The starting design is an antibody Fv against a glutaredoxin domain-containing protein from Actinomyces, sitting across several of the target's helices and neighboring loops.

Target sequence: MMGTHDHRTPWLDVYTLPSCPQCEQTLHHIDHIGARHRARPLADHPDAQALAAEHHVSSAPVVVAMSPVGLVAGVWGGHRPDLIRAHLEAFSDVPSVWDETEEAAS

Starting Fv: VH: QVQLQESGPGLVAPSQSLSITCTVSGFSLTSYDVNWVRQPPGKGLEWLGMITYSGKTYYNSALKSRLSISKDNSKSQVFLKMNSLHTDDTARYYCARTTKGVMAYWGQGTTVTVSS VL: DIVLTQSPASLSASVGETVTITCRASGNIYDELAWYQQKQGKSPQLLVYYADRLLDGVPSRFSGSGSGTQYSLKINSLQPDDFGSYYCQHSFNFPYTFGGGTKLEIK

Numbering runs sequentially along each chain, without an antibody scheme. All structures here are computed, and every verdict on binding is a prediction from them, not a measurement.

The heavy-chain CDR-H1 and CDR-H2 loops meet target Asp31 and His32, while CDR-H3 and the light-chain CDR-L2 region gather around target Val97 and Trp98. CDR-L1 and CDR-L3 cover the target from His79 to Asp82, and CDR-L3 also reaches Gln25 and His28. Salt bridges run to target Arg85, Glu89 and Glu100. Each round edits the best design so far, the parent.

## Round 1

The edits are heavy-chain D33Y and V102P with light-chain Y49F and Y50L. Heavy-chain Asp33 hydrogen-bonds to target His32, and Val102 touches target Trp98. Light-chain Tyr49 also hydrogen-bonds to Trp98, while Tyr50 rests against target Arg85.

Of the two, parent and variant, the predicted better binder is the parent. The pose shifts, and although Tyr33 reaches target His28, both hydrogen bonds disappear and Pro102 leaves Trp98. Those losses probably outweigh the new contacts.

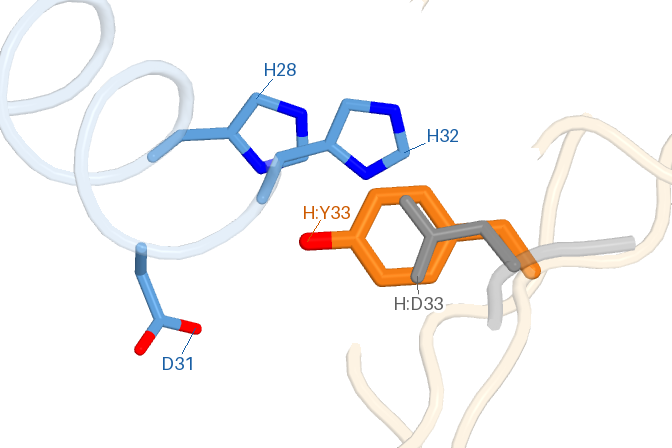
Heavy-chain D33Y beside target His28, Asp31 and His32, with the old side chain gray, the new one orange and target residues blue. Each close-up shows one of several predicted models, with close polar atoms joined by dashes; the discussion ignores those that don't recur across predictions.

## Round 2

Heavy-chain M50S and R97Y come with light-chain R53E and L55V. The old residues contact target His32, Glu100, Glu89 and Trp98 respectively, both arginines through salt bridges. Arg53 also lies near the like-charged target Arg85.

This set, compared with the parent, is predicted to reduce affinity. The pose moves, Val55 only grazes Trp98, and the other new residues make no lasting contact. Relieving the repulsion with Arg85 apparently cannot pay for the lost bridges and packing.

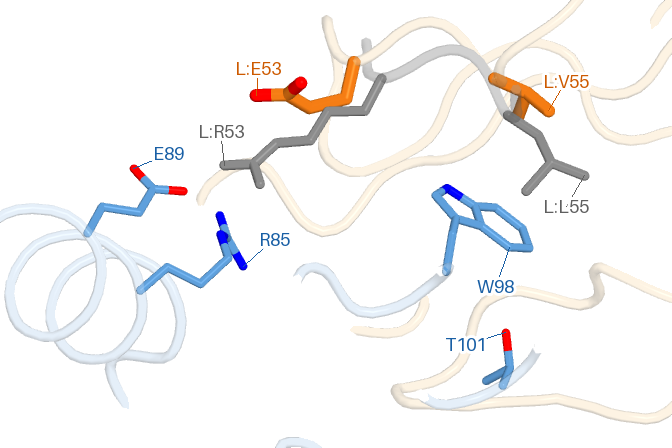
Light-chain R53E and L55V with target Arg85, Glu89 and Trp98.

## Round 3

Here heavy-chain T99H and G101L join light-chain E32M and F92Y. Thr99 brushes target Val97 and Glu100, and Gly101 has no steady partner. Glu32 touches target Pro81 and pairs with Arg85, while Phe92 lies against target His79 and Pro81.

Given these edits, the model expects improved binding, and the variant becomes the parent. His99 hydrogen-bonds to the Val97 backbone and touches Trp98. Leu101 covers target His29 and His32, Met32 trades its salt bridge for contact with His29, and Tyr92 adds a hydrogen bond to the His79 backbone. Fuller packing is a plausible explanation, though no single edit can take the credit.

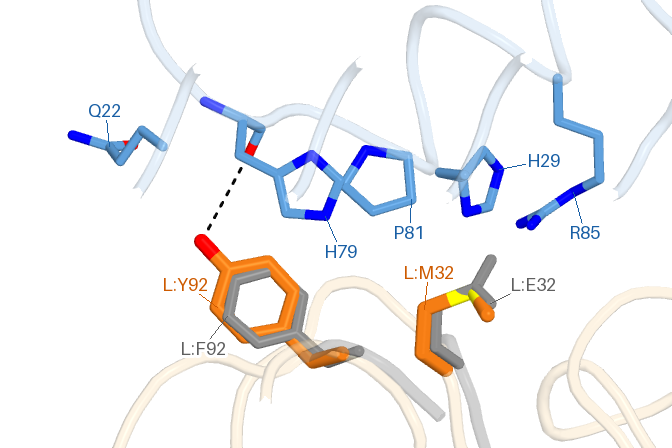
Light-chain F92Y and E32M with target His29, His79, Pro81 and Arg85.

## Round 4

Heavy-chain K100I is paired with light-chain Y92H. In the parent, Lys100 lies along target Ile33 and Val97 and forms a salt bridge with Glu100. Tyr92 holds target His79 and Pro81.

Modeled together, the edits appear to impair binding. Ile100 touches Val97 and Trp98 but cannot pair with Glu100, and His92 loses the extra hydrogen bond to His79. Either polar loss could be responsible.

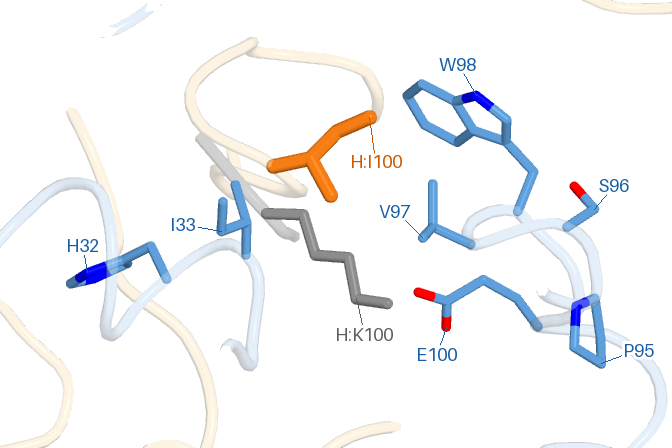
Heavy-chain K100I with target Ile33, Val97, Trp98 and Glu100.

## Round 5

Next come heavy-chain Y105L and light-chain Y92Q. Tyr105 only skims target Trp98, while Tyr92 both hydrogen-bonds to and lies against target His79.

With this pair, the Fv ends up binding worse in the prediction. Gln92 keeps the hydrogen bonds but loses the packing against His79. Leu105 is out of contact, the pose shifts, and heavy-chain His99 and Val102 and light-chain Leu46 all let go of Trp98. Tyr105 may help brace that cluster.

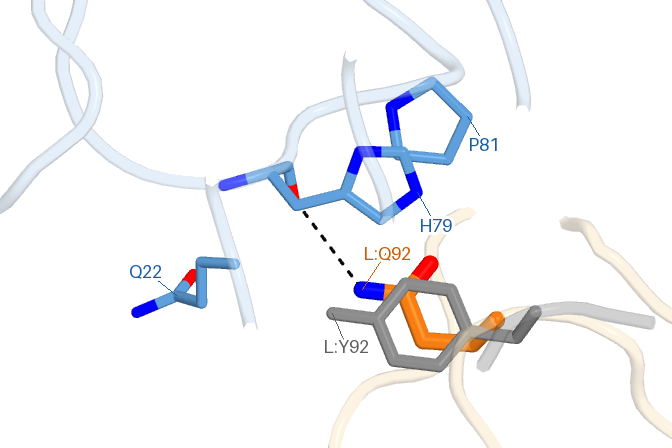
Light-chain Y92Q with target Gln22, His79 and Pro81.

## Round 6

The edits are heavy-chain Y58D and light-chain Y30R. Tyr58 hydrogen-bonds to target Glu24, and Tyr30 spans target Arg80, Pro81 and Asp82.

The predicted call is worse binding. Asp58 loses Glu24, while Arg30 keeps its neighbors but brings positive charge close to Arg80. Both edits put a like charge where a neutral ring sat, a likely cost.

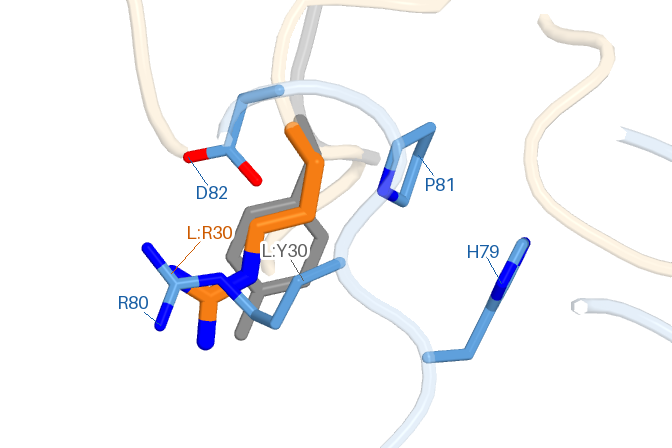
Light-chain Y30R with target Arg80, Pro81 and Asp82.

## Round 7

Heavy-chain K100R accompanies light-chain Y30E. Lys100 contacts target Ile33, Val97 and Glu100, and Tyr30 covers the target's Arg80 to Asp82 stretch.

Between parent and variant, the parent is the better predicted binder by far. The variant cannot be placed reliably, so there are no new contacts to read. K100R preserves charge, which makes Y30E the likelier suspect, since it removes a ring and puts an acid near Asp82.

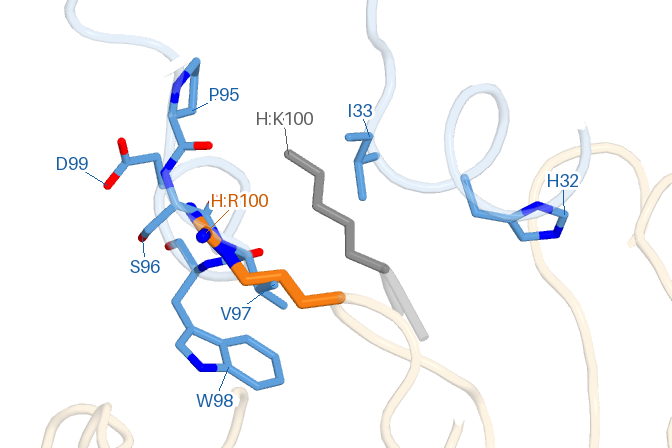
Heavy-chain K100R, overlaid on the parent's pose, with target Ile33, Val97 and Trp98.

## Round 8

Both edits are in the light chain, Y30V and F94Y. Tyr30 lies over target Pro81 and its neighbors, and Phe94 meets target Gln25 and His28.

Relative to the parent, they are predicted to reduce affinity sharply, and no trustworthy pose emerges. Valine is uncharged, so if position 30 is responsible, the broad ring itself probably matters.

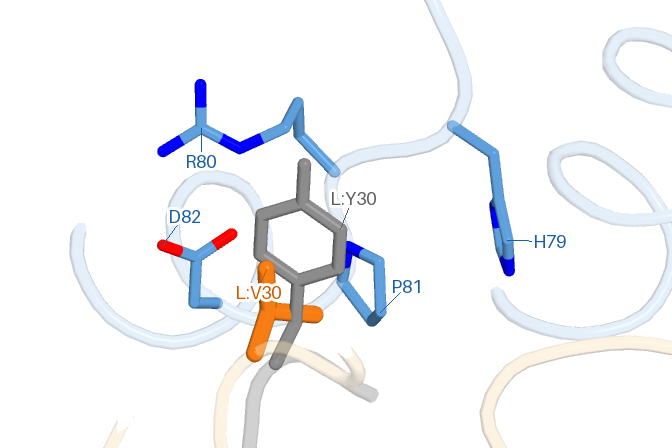
Light-chain Y30V with target Arg80, Pro81 and Asp82.

## Round 9

Heavy-chain Y105M joins light-chain Y30E, M32N and Y92Q. Tyr105 grazes target Trp98. The three light-chain residues all touch target Pro81, with Met32 also reaching His29.

Given this combination, the model expects greatly diminished binding and offers no dependable placement. Surrounding Pro81 with smaller, polar side chains plausibly dismantles its nonpolar cover.

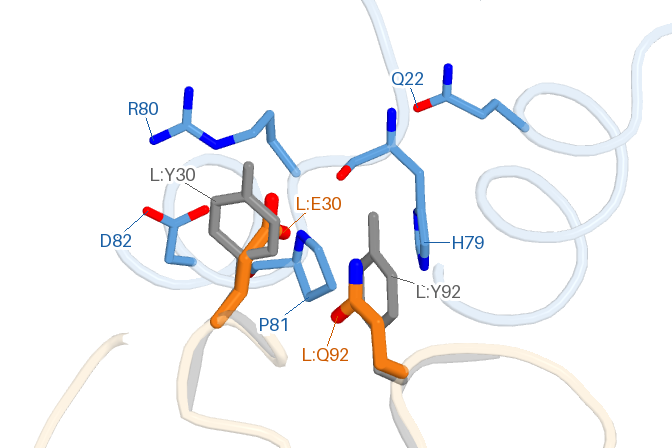
Light-chain Y30E and Y92Q, overlaid on the parent's pose, with target His79, Arg80, Pro81 and Asp82.

## Round 10

The heavy chain receives S54N and A104D. Ser54 has no stable target contact, and Ala104 touches target Trp98.

In the model, the pair appears to enhance binding, and both edits carry forward. Asn54 still makes no steady contact, and Asp104 touches Trp98 as alanine did. The contacts do not explain the gain.

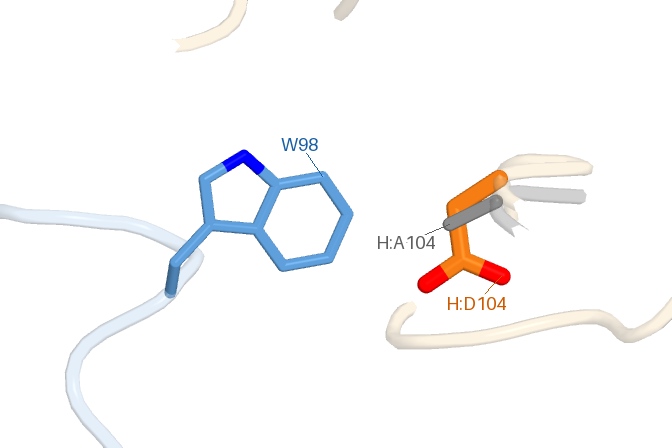
Heavy-chain A104D beside target Trp98.

## Round 11

Heavy-chain H99M comes with light-chain Y30E, Y50D and Y92Q. His99 sits against target Trp98, and Tyr50 against target Arg85 and Val97. Tyr30 and Tyr92 flank target Pro81.

As for this variant, its predicted binding ends up far worse, with no reliable pose. Aromatic rings vanish from both the Trp98 and Pro81 patches, which likely removes too much packing at once.

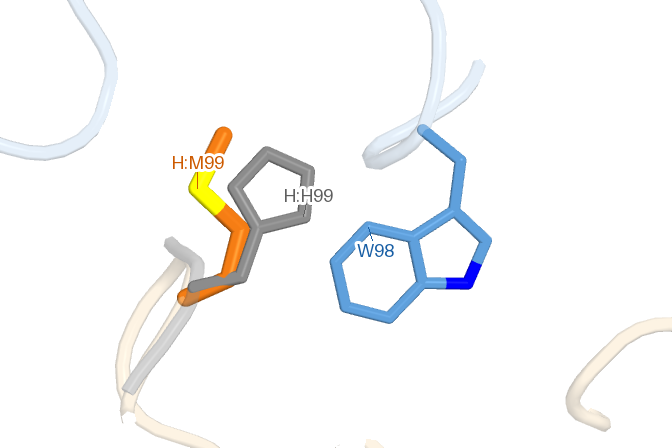
Heavy-chain H99M, overlaid on the parent's pose, beside target Trp98.

## Round 12

The edits are heavy-chain L101F and light-chain L55M. Leu101 rests on target His29 and His32, and Leu55 on target Trp98.

The predicted call is better binding, so this becomes the parent. Both residues keep their partners, though heavy-chain Lys56 loses a salt bridge to target Glu24. A flat ring may suit the histidines, and flexible methionine may fit the tryptophan more closely, but the contacts cannot separate these ideas.

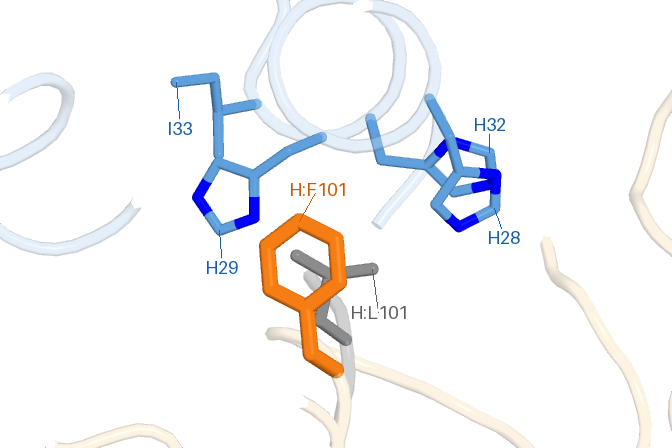
Heavy-chain L101F with target His28, His29, His32 and Ile33.

## Round 13

Light-chain Y49P and F94H come together. Framework residue Tyr49 lies against target Val97 and Trp98, and Phe94 against target His28.

Of the two designs, the parent is predicted to bind far better. Neither new residue holds a target contact, and heavy-chain Tyr53 and light-chain Asn93 lose packing too. Besides removing a ring, proline may distort the framework strand leading into CDR-L2.

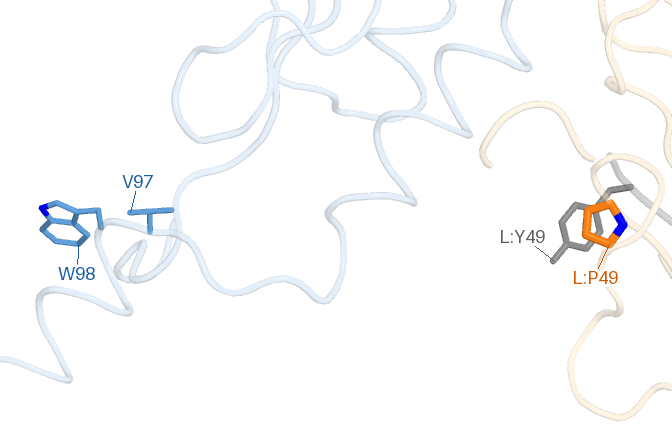
Light-chain Y49P with target Val97 and Trp98.

## Round 14

Heavy-chain F101D is paired with light-chain F94T. Phe101 covers target His29 and His32, and Phe94 covers target His28.

Compared with the parent, these edits are predicted to lower affinity. Asp101 hydrogen-bonds to His29 and His32, Thr94 to target Gln25, and more polar contacts appear elsewhere. Packing against His28 and His29 is lost, however. Polar groups must shed water to bind, so the new bonds may be worth less than the rings.

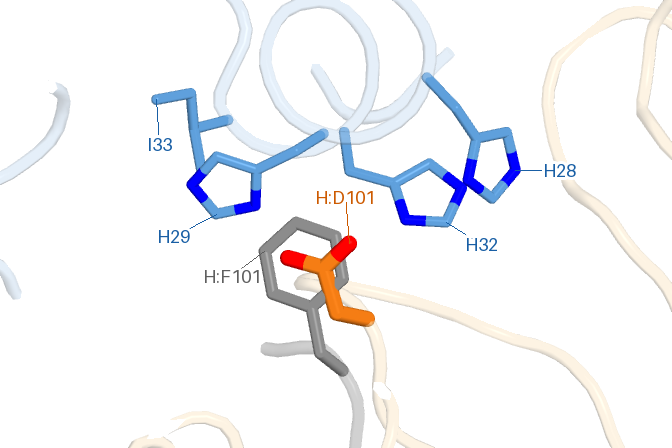
Heavy-chain F101D with target His28, His29, His32 and Ile33.

## Round 15

The light chain takes L54F and F94Y. Leu54 has no regular target contact, while Phe94 rests on target His28.

Given these edits, the model expects diminished binding. Tyr94 keeps His28 and adds a hydrogen bond to it, Phe54 stays off the target, and heavy-chain Tyr53 loses packing against target Asp31. The cause is unclear. Tyr94 does permit a pose here, which points toward Y30V in round 8, although the parents differ.

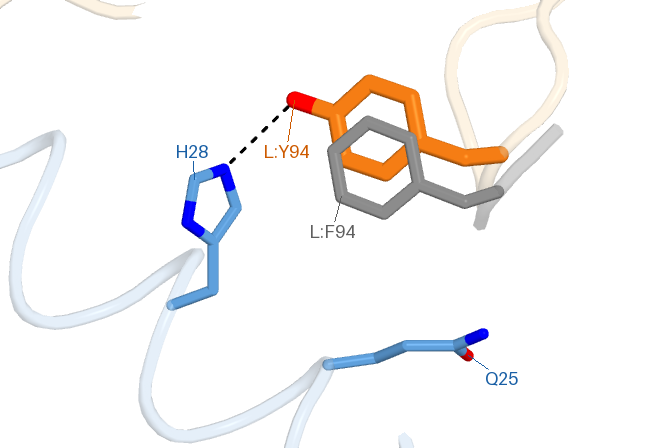
Light-chain F94Y with target Gln25 and His28.

## What the predictions favor

The best design is the round 12 variant, which has a confidently modeled interface and is predicted to bind far better than the start. It carries heavy-chain S54N, T99H, G101F and A104D, and light-chain E32M, L55M and F92Y.

Final Fv: VH: QVQLQESGPGLVAPSQSLSITCTVSGFSLTSYDVNWVRQPPGKGLEWLGMITYNGKTYYNSALKSRLSISKDNSKSQVFLKMNSLHTDDTARYYCARTHKFVMDYWGQGTTVTVSS VL: DIVLTQSPASLSASVGETVTITCRASGNIYDMLAWYQQKQGKSPQLLVYYADRLMDGVPSRFSGSGSGTQYSLKINSLQPDDFGSYYCQHSYNFPYTFGGGTKLEIK

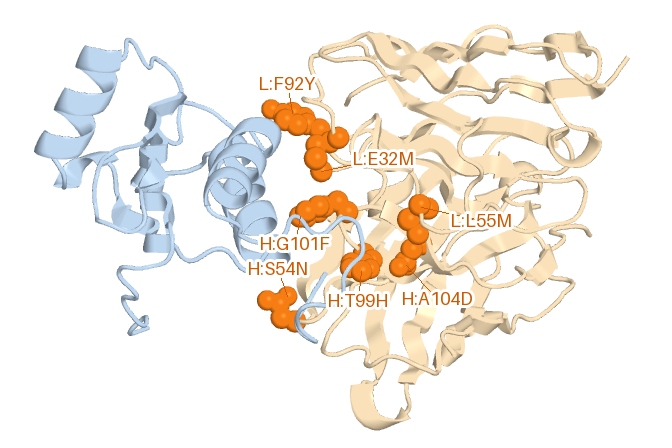
The whole final complex, target pale blue and binder pale orange, with side chains that differ from the start as orange spheres.

The predictions favor broad, mostly aromatic cover over three target patches, though every edit was tested in company. Around target Pro81, they favor light-chain Tyr30, Met32 and Tyr92, the last also hydrogen-bonding to the His79 backbone. Every variant that replaces Tyr30 fares worse, usually much worse.

Target His28, His29 and His32 are best served by large nonpolar side chains, with phenylalanine at heavy-chain 101 and light-chain 94. Heavy-chain Asp33 and Tyr53 add hydrogen bonds to target His32 and Asp31.

Around target Trp98, the favored set is light-chain Tyr49 and Met55 with heavy-chain His99 and Asp104. Nearby, light-chain Tyr50 covers target Arg85, and Arg53 pairs with target Glu89.

The predictions argue against trading these rings for small or charged residues, introducing proline near Trp98, or giving up packing just to add hydrogen bonds.